User: I'd like to understand what makes a nanobody better against translation initiation factor 6, working from the predictions. These are the sequences, numbered sequentially along each chain.
Target, translation initiation factor 6 (possibly one domain of it): MQKAEKGIPVPVEKFDLDGNPYIGVFLNANDKVLLIPERLSDNAAESIEKALNVEVLYFYPGTRLLGSLLAMNNAGILFSEYIRDSVSDEFLREVEERGMRVGFLEDKLTALGNNILLNNKKALLHPGYGRRSIKFIEDTLDVETAVGTIAGIKVTGSVGVVTDKGLLVHPKLTSREEEALEEFFCLSPVKVTVNFGSPFVGAAVVANNRGALVGSKSTGIEMGKVEDGLNIL
Starting nanobody: QVQLVETGGGLVQPGGSLKLSCAASGSDLDDDLLGWYRQAPGKQRELVATMFGVDIVFSEDSVKGRFTISRDNAKNTVYLQMNSLKPEDTAVYYCNAIELGNIPLEYWGQGTQVTVSS

Structure prediction before any mutation:
Amino acid sequence: MQKAEKGIPVPVEKFDLDGNPYIGVFLNANDKVLLIPERLSDNAAESIEKALNVEVLYFYPGTRLLGSLLAMNNAGILFSEYIRDSVSDEFLREVEERGMRVGFLEDKLTALGNNILLNNKKALLHPGYGRRSIKFIEDTLDVETAVGTIAGIKVTGSVGVVTDKGLLVHPKLTSREEEALEEFFCLSPVKVTVNFGSPFVGAAVVANNRGALVGSKSTGIEMGKVEDGLNIL
Amino acid sequence: QVQLVETGGGLVQPGGSLKLSCAASGSDLDDDLLGWYRQAPGKQRELVATMFGVDIVFSEDSVKGRFTISRDNAKNTVYLQMNSLKPEDTAVYYCNAIELGNIPLEYWGQGTQVTVSS
């Protein structure tokens, strides 16, 4: 019988993409890969692999907004149907070889990363998704879903970050929203800012269960709160 | 259709100042990730400053507190104030906006030339 171990702390590291500290707009990660829209220097790629303990995959579907455009967890990756022709068969094969499902969602709400706050178990969706889209999201990403807002903002993925170990949220999260999130995710929300006062946490943080990259303009205090909020379980 | 138009470039002597403007039409910039980039001849385009919301400010390393970014929501315009200009600041300066709403769109302006020369 192996010893039960408490969760290993999730370290946080500063990062920028060619000086841009809003890395959550451009990058997307799970516990298997990080997707990046441009080739990195060897030093930058090595830093990412160390911080997140993942392979880096280059992917450019005609836009560099991979964090805002895609929803991804360990079970799958969700694209908008709108970009199907921009996603190569080679890239899809690489994803599927890593054991991830692939889905192309037909919906007018195409910014899947902005609209979906997800970990490996649960997803909080933009309230505008209908029943058919919700079912497709659940099936592709193997998650239970709820609809809602954070600080009254419908783009939940832009204003929150969730892993299996922690939950970061916009600092103006309401008490009603806080109760709903804590019940749904089974994680206590931690209110943070990043990049020296930005409340759009999802635009500045790329996290998985093993580490996080945080926008390079974040203060030591902001970094500490992000670290605390990602290490709740 | 969103358009970004930069103005305010030109020729200036070392030590001088310029204020670049980027006016948007077709969409509000209120919730956008805003940026100024520059590209010198033969070099890659690099970030100069970025702004997200009202509280977000800029790159430290490339500009050493000589530049400031600001916005005027009523005019739907973002600004780059450039002080103590040096010959190495010579470049085409581009405005960038990224919509962070339901549809992730990125826009670039046409660029404005800044030349710092005796």
How does the starting design sit?

Reply: Every structure here, and every gain, loss or tie, is a computational estimate, not a measurement. In the model, CDR3 does most of the work. Binder I98 and L100 rest on target V25, with I98 also reaching F26 and L65. G101 makes a backbone H-bond to N114, N102 bonds with A111 and H126, P104 lies against L65, S68, L69 and A111, and E106 forms a salt bridge with R64. Beside CDR3, L33, T50 and F52 gather around target Y22, F52 also touches F200, and framework Y37 and L47 cover G19, N20 and R64. This design is the first template; an edit joins the template only if it is predicted to improve it.

User: Trial 1 is L33T, in CDR1. Would the L33T variant outcompete the template for the target?

Reply: No, it would plausibly lose, and by a wide predicted margin, so the template keeps L33. Leucine rests against the target's Y22. With threonine, the model no longer settles on a trustworthy pose, so there are no new contacts to read. A likely reason is that threonine is smaller and more polar, offering less greasy surface to an aromatic ring.

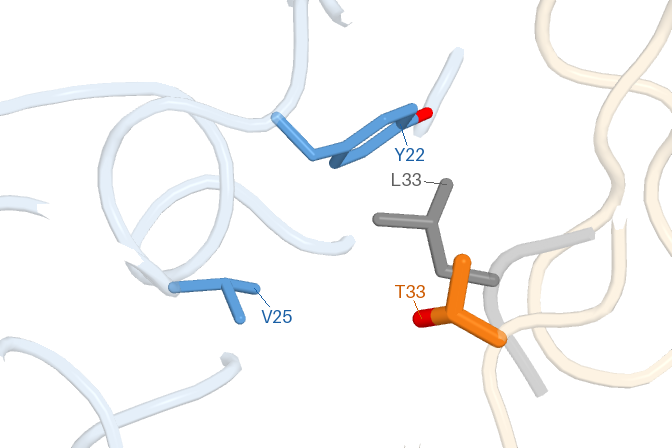
Close-up of L33T near target Y22 and V25, with the old side chain in gray, the new one in orange and target residues in blue. Here and below, any dashes link polar atoms that lie close in one sampled model; some don't hold up in repeat predictions, and the text doesn't count them.

User: Trial 2 is N102I, in the middle of CDR3. Does this edit gain or lose affinity for the target?

Reply: It is predicted to gain affinity, and I102 enters the template. N102 touches L109, shares a backbone H-bond with A111 and makes an H-bond to H126. I102 gives up that last bond but lies against L109, N115 and H126, while its backbone bonds with T110, A111 and N115. The greasy side chain probably suits this pocket because it fills more of it than asparagine does.

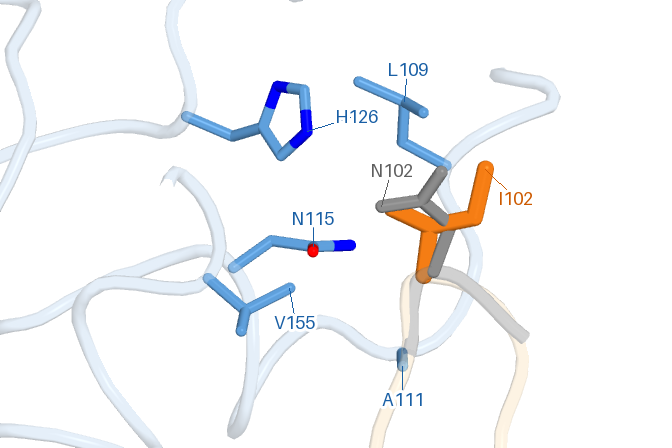
Close-up of N102I with target L109, A111, N115, H126 and V155.

User: Trial 3 is G101E, right next door. How would you describe its impact on binding?

Reply: Negative, most likely, and strongly so; G101 stays. The glycine's backbone H-bond to target N114 disappears, and E101 lies against V155 instead. L100 picks up a backbone bond to N114, but I102 loses its contact and backbone bond with N115. Glycine has no side chain, so the tight spot may simply lack room for one.

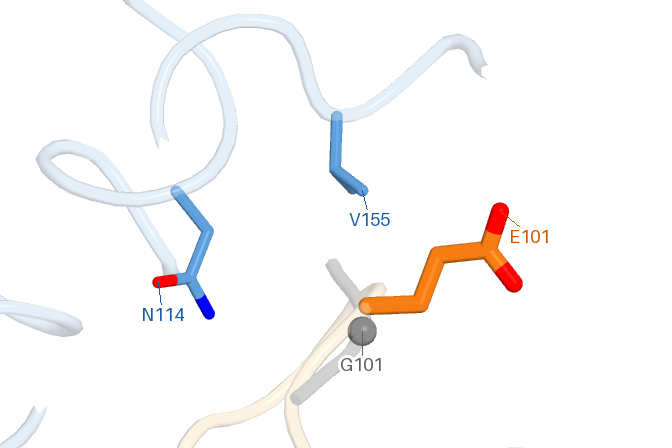
Close-up of G101E with target N114 and V155.

User: Trial 4 pairs F52L in CDR2 with E106D in CDR3. Quick sanity check: gain, loss or wash?

Reply: A wash, by prediction, so the template is unchanged. L52 touches Y22 and F200 just as F52 does. D106 keeps the salt bridge with R64 and the contact with L65, and binder N96 adds an H-bond to R64. Both swaps preserve the character of the side chain, greasy for greasy and acid for acid, which may be why little changes.

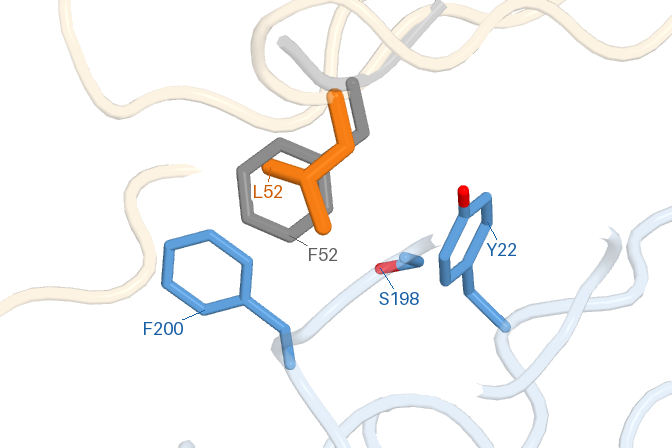
Close-up of F52L with target Y22, S198 and F200.

User: Trial 5 combines I56F in CDR2 with I102R in CDR3. Would the binder bind better or worse?

Reply: Much worse, according to the model, and neither edit is kept. F56 gains contacts with Y22, G197 and S198, where I56 has no steady one. R102, however, loses nearly everything I102 holds and only grazes T110. Y37 also drops its H-bond to R64. The contacts point towards R102 as the problem, but this pair alone can't prove it.

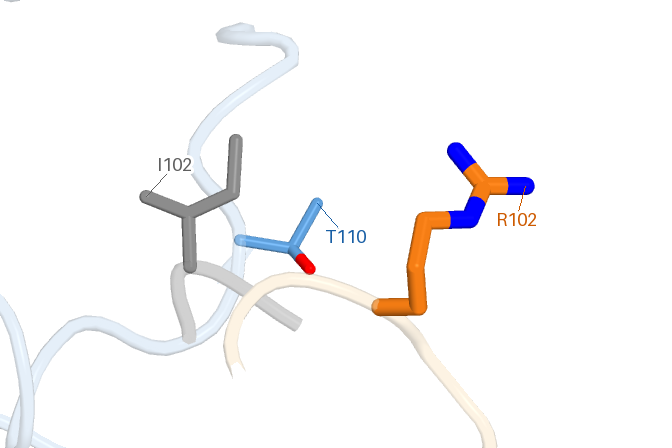
Close-up of I102R near target T110, with the old binder laid onto the new pose.

User: Trial 6 joins G101E with I102N. Is that variant an upgrade or a downgrade?

Reply: A downgrade, and a large one in the predictions, so the template holds. I102N restores the starting residue, while G101E repeats the edit from trial 3. Together they leave no pose reliable enough to read, so the contacts can't explain the result. G101E is already predicted to be harmful alone, but the blame can't be divided here.

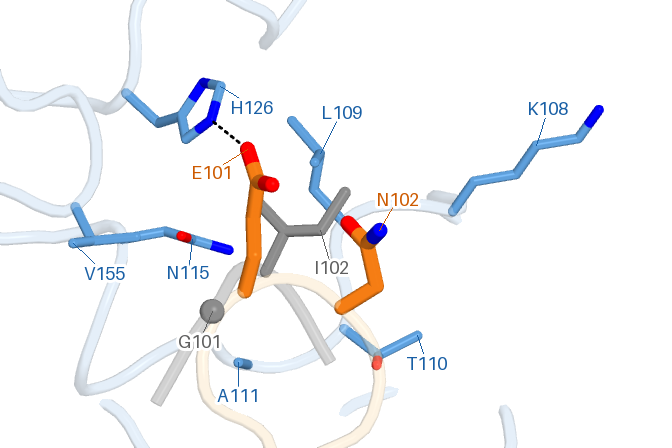
Close-up of G101E and I102N with target K108, L109, T110, A111, N115, H126 and V155.

User: Trial 7 has N96S, at the start of CDR3, together with G101Y. Would this variant outcompete the template?

Reply: Plausibly not; it is predicted to fall far behind, and the template stands. N96 makes only slight contact with R64, and S96 has no steady contact. Y101 loses the backbone bond to N114 and just brushes A111, while I102 again loses N115. A bulky side chain in glycine's place probably disturbs the loop, though N96S could contribute.

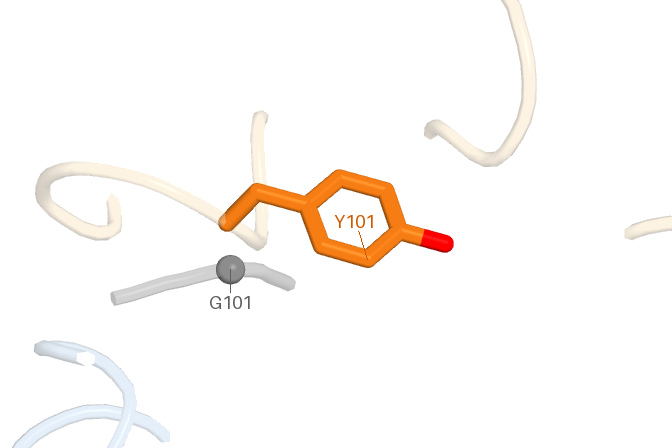
Close-up of G101Y, with the old binder laid onto the new pose and no target residue near enough to be drawn.

User: Trial 8 is V57I in CDR2 with G101S, a much smaller side chain. Does the pair gain or lose affinity?

Reply: It loses affinity, heavily, in the predictions, so G101 and V57 remain. Residue 57 has no steady target contact before or after. S101 gives up the backbone bond to N114 for faint touches on A111, N114, N115 and V155, and I102 loses its hold on N115. Even a small side chain may be too much here, though the pairing leaves some doubt.

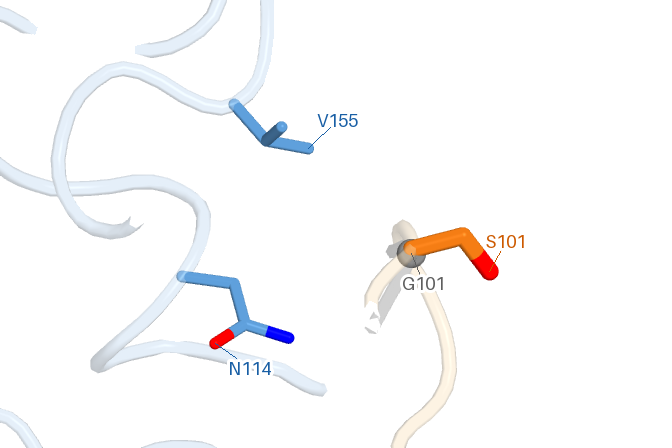
Close-up of G101S with target N114 and V155.

User: Trial 9 is I98Y, in CDR3. What impact on binding do you expect?

Reply: Negative, most likely, and large; the template keeps I98. Isoleucine sits against V25, F26 and L65, a greasy patch on the target. With tyrosine, the model finds no dependable pose. Tyrosine is bigger and carries a polar hydroxyl, so it probably fits that patch poorly.

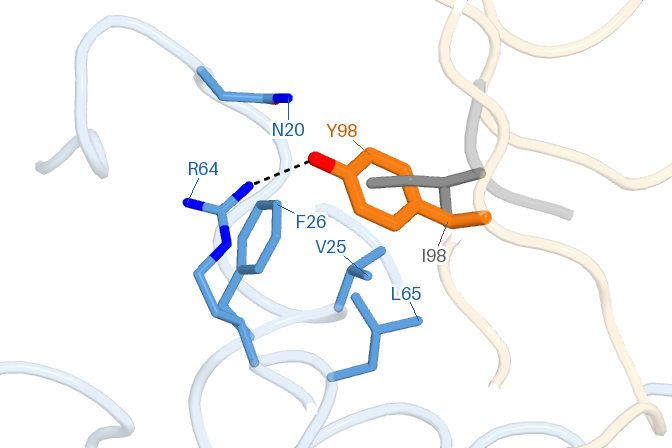
Close-up of I98Y with target N20, V25, F26, R64 and L65.

User: Trial 10 brings F52D in CDR2 and N96E in CDR3. Gain, loss or wash?

Reply: A gain, by prediction, and both edits join the template. D52 keeps F52's contacts with Y22 and F200 and adds an H-bond to S198. E96 turns a slight contact with R64 into a salt bridge, as opposite charges would favor. V54 now touches P199 and L100 touches A203, though I98 loses V25. Since the edits arrive together, neither can claim the gain.

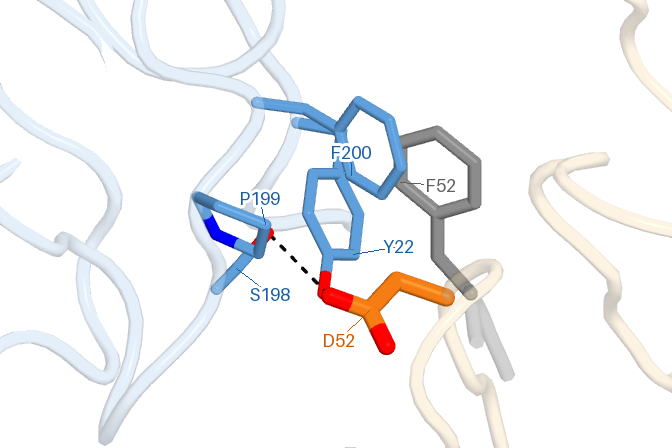
Close-up of F52D with target Y22, S198, P199 and F200.

User: Trial 11 is I103A, in CDR3. Would the binder bind better or worse after it?

Reply: Worse, apparently, though the predicted loss isn't among the large ones. I103 stays in the template. It only skims K108, T110 and A111, and A103 keeps just the last two. Y37's H-bond to R64 and E106's contact with R64 also go, although E106 keeps its salt bridge. The smaller alanine probably supports the loop less well.

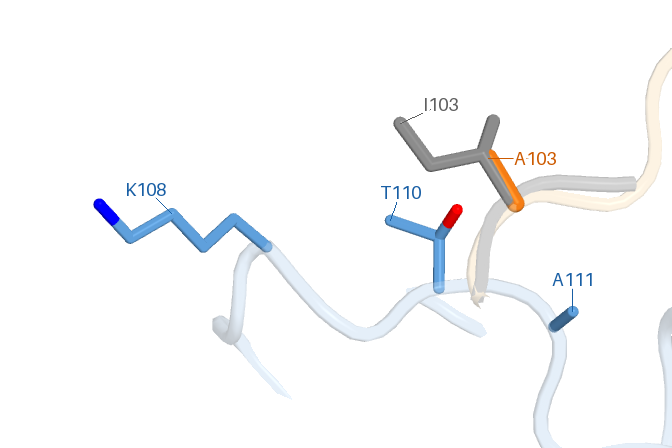
Close-up of I103A with target K108, T110 and A111.

User: Trial 12 pairs L100R with G101E, both in CDR3. Upgrade or downgrade?

Reply: A steep downgrade, as modelled, so the template is untouched. L100 rests on F200 and A203; R100 keeps F200, loses A203 and gains a backbone bond to N114. E101 trades its N114 bond for contact with V155. I102 also loses L109, and D52 loses F200. G101E is predicted to be costly alone, so L100R's own effect stays unknown.

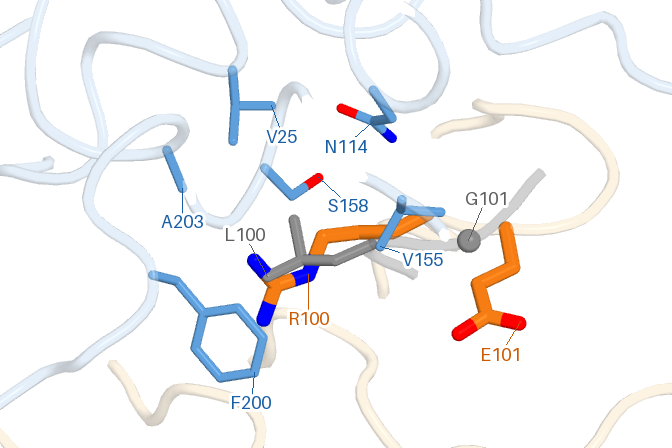
Close-up of L100R and G101E with target V25, N114, V155, S158, F200 and A203.

User: Trial 13 sets G101E beside L105E, near the end of CDR3. Does that variant outcompete the template?

Reply: No, it plausibly loses by a wide margin, and neither edit is adopted. Residue 105 merely grazes L65 as either leucine or glutamate. E101 again swaps the N114 bond for V155, and I102 loses L109 and its backbone bond to N115. That matches the earlier G101E pattern, but L105E is not tested separately.

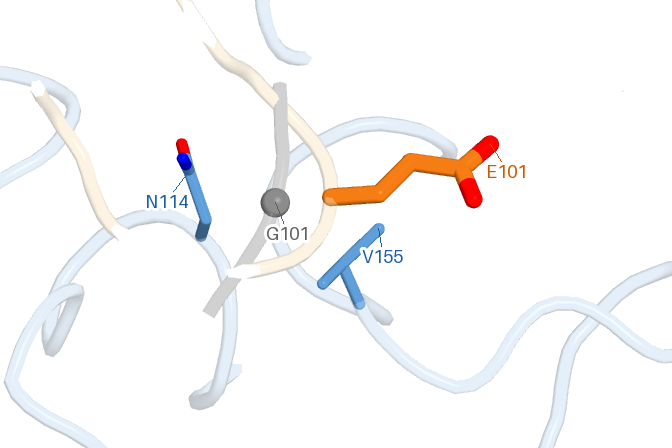
Close-up of G101E with target N114 and V155.

User: Trial 14 is I102R by itself. Does it gain or lose affinity for the target?

Reply: It is predicted to lose a great deal of affinity, so I102 stays. R102 keeps L109 and the backbone bonds to T110, A111 and N115, but its side chain no longer lies against N115 and H126. Y37 loses its H-bond to R64, and binder R45 ends up near that same positive residue. A long, charged side chain is probably a poor replacement for a compact, greasy one.

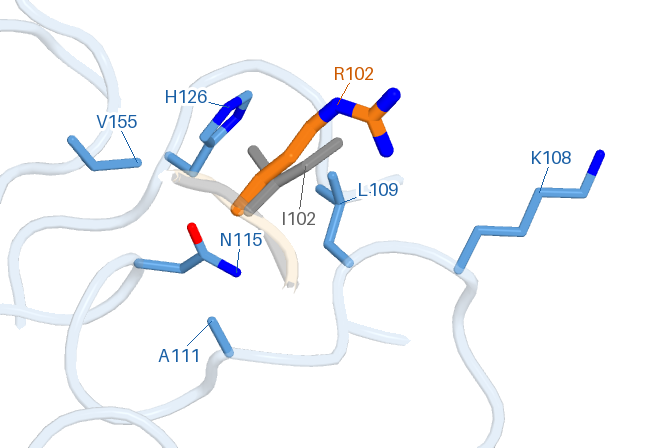
Close-up of I102R with target K108, L109, A111, N115, H126 and V155.

User: Trial 15 is D52L, in CDR2. How would you describe its impact?

Reply: Negative, most likely, and strongly; the template keeps D52. L52 still touches Y22 and F200 but loses the H-bond to S198. V54 also comes away from P199, I56 from G197, and Y37 from its bond with R64. The likeliest reason is that leucine can't replace aspartate's polar contact.

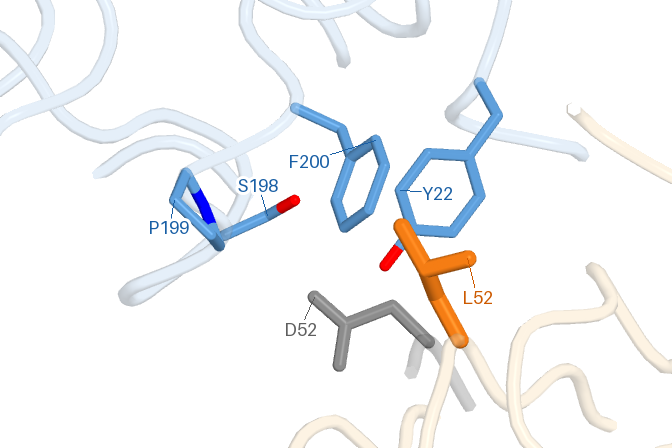
Close-up of D52L with target Y22, S198, P199 and F200.

User: Where does that leave the best design?

Reply: The best design is the template with F52D, N96E and N102I. It is predicted to bind far better than the starting design, with a confident modelled interface, though whether it really binds is unknown.
Best design: QVQLVETGGGLVQPGGSLKLSCAASGSDLDDDLLGWYRQAPGKQRELVATMDGVDIVFSEDSVKGRFTISRDNAKNTVYLQMNSLKPEDTAVYYCEAIELGIIPLEYWGQGTQVTVSS

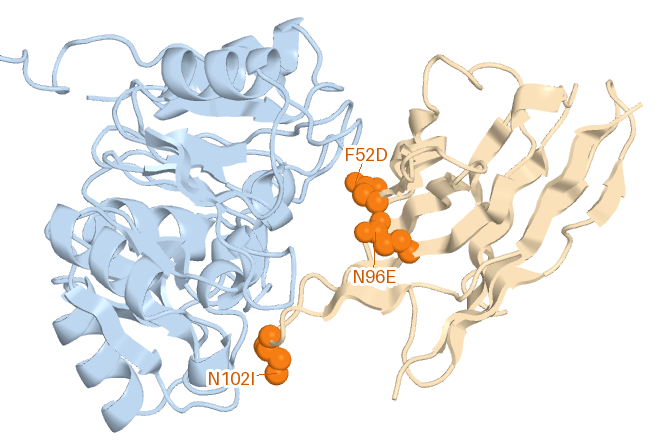
The whole final complex, with the target in pale blue, the binder in pale orange and the side chains that differ from the start as orange spheres.

User: So what does this target want from a binder?

Reply: The predictions favor a greasy CDR3 core with polar or charged contacts around it. I98 should stay compact and greasy against F26 and L65. Position 102 favors isoleucine over asparagine, and arginine there is predicted to be very costly. Position 101 favors glycine: glutamate fails alone, and tyrosine and serine fail in pairs, so any side chain there looks risky. I103 is worth keeping over alanine.

Around that core, L33 suits Y22 better than threonine does. At position 52, aspartate is favored over leucine, probably for its bond to S198. Near R64, an acid at 106 makes a salt bridge, and aspartate appears to serve about as well as glutamate. E96 adds another, but its separate value is unproven because it arrived with F52D. L100 touches F200 and A203, yet L100R was only tried alongside G101E, so that lesson stays open. Y37, L47 and P104 also line the modelled interface, but no trial changes them.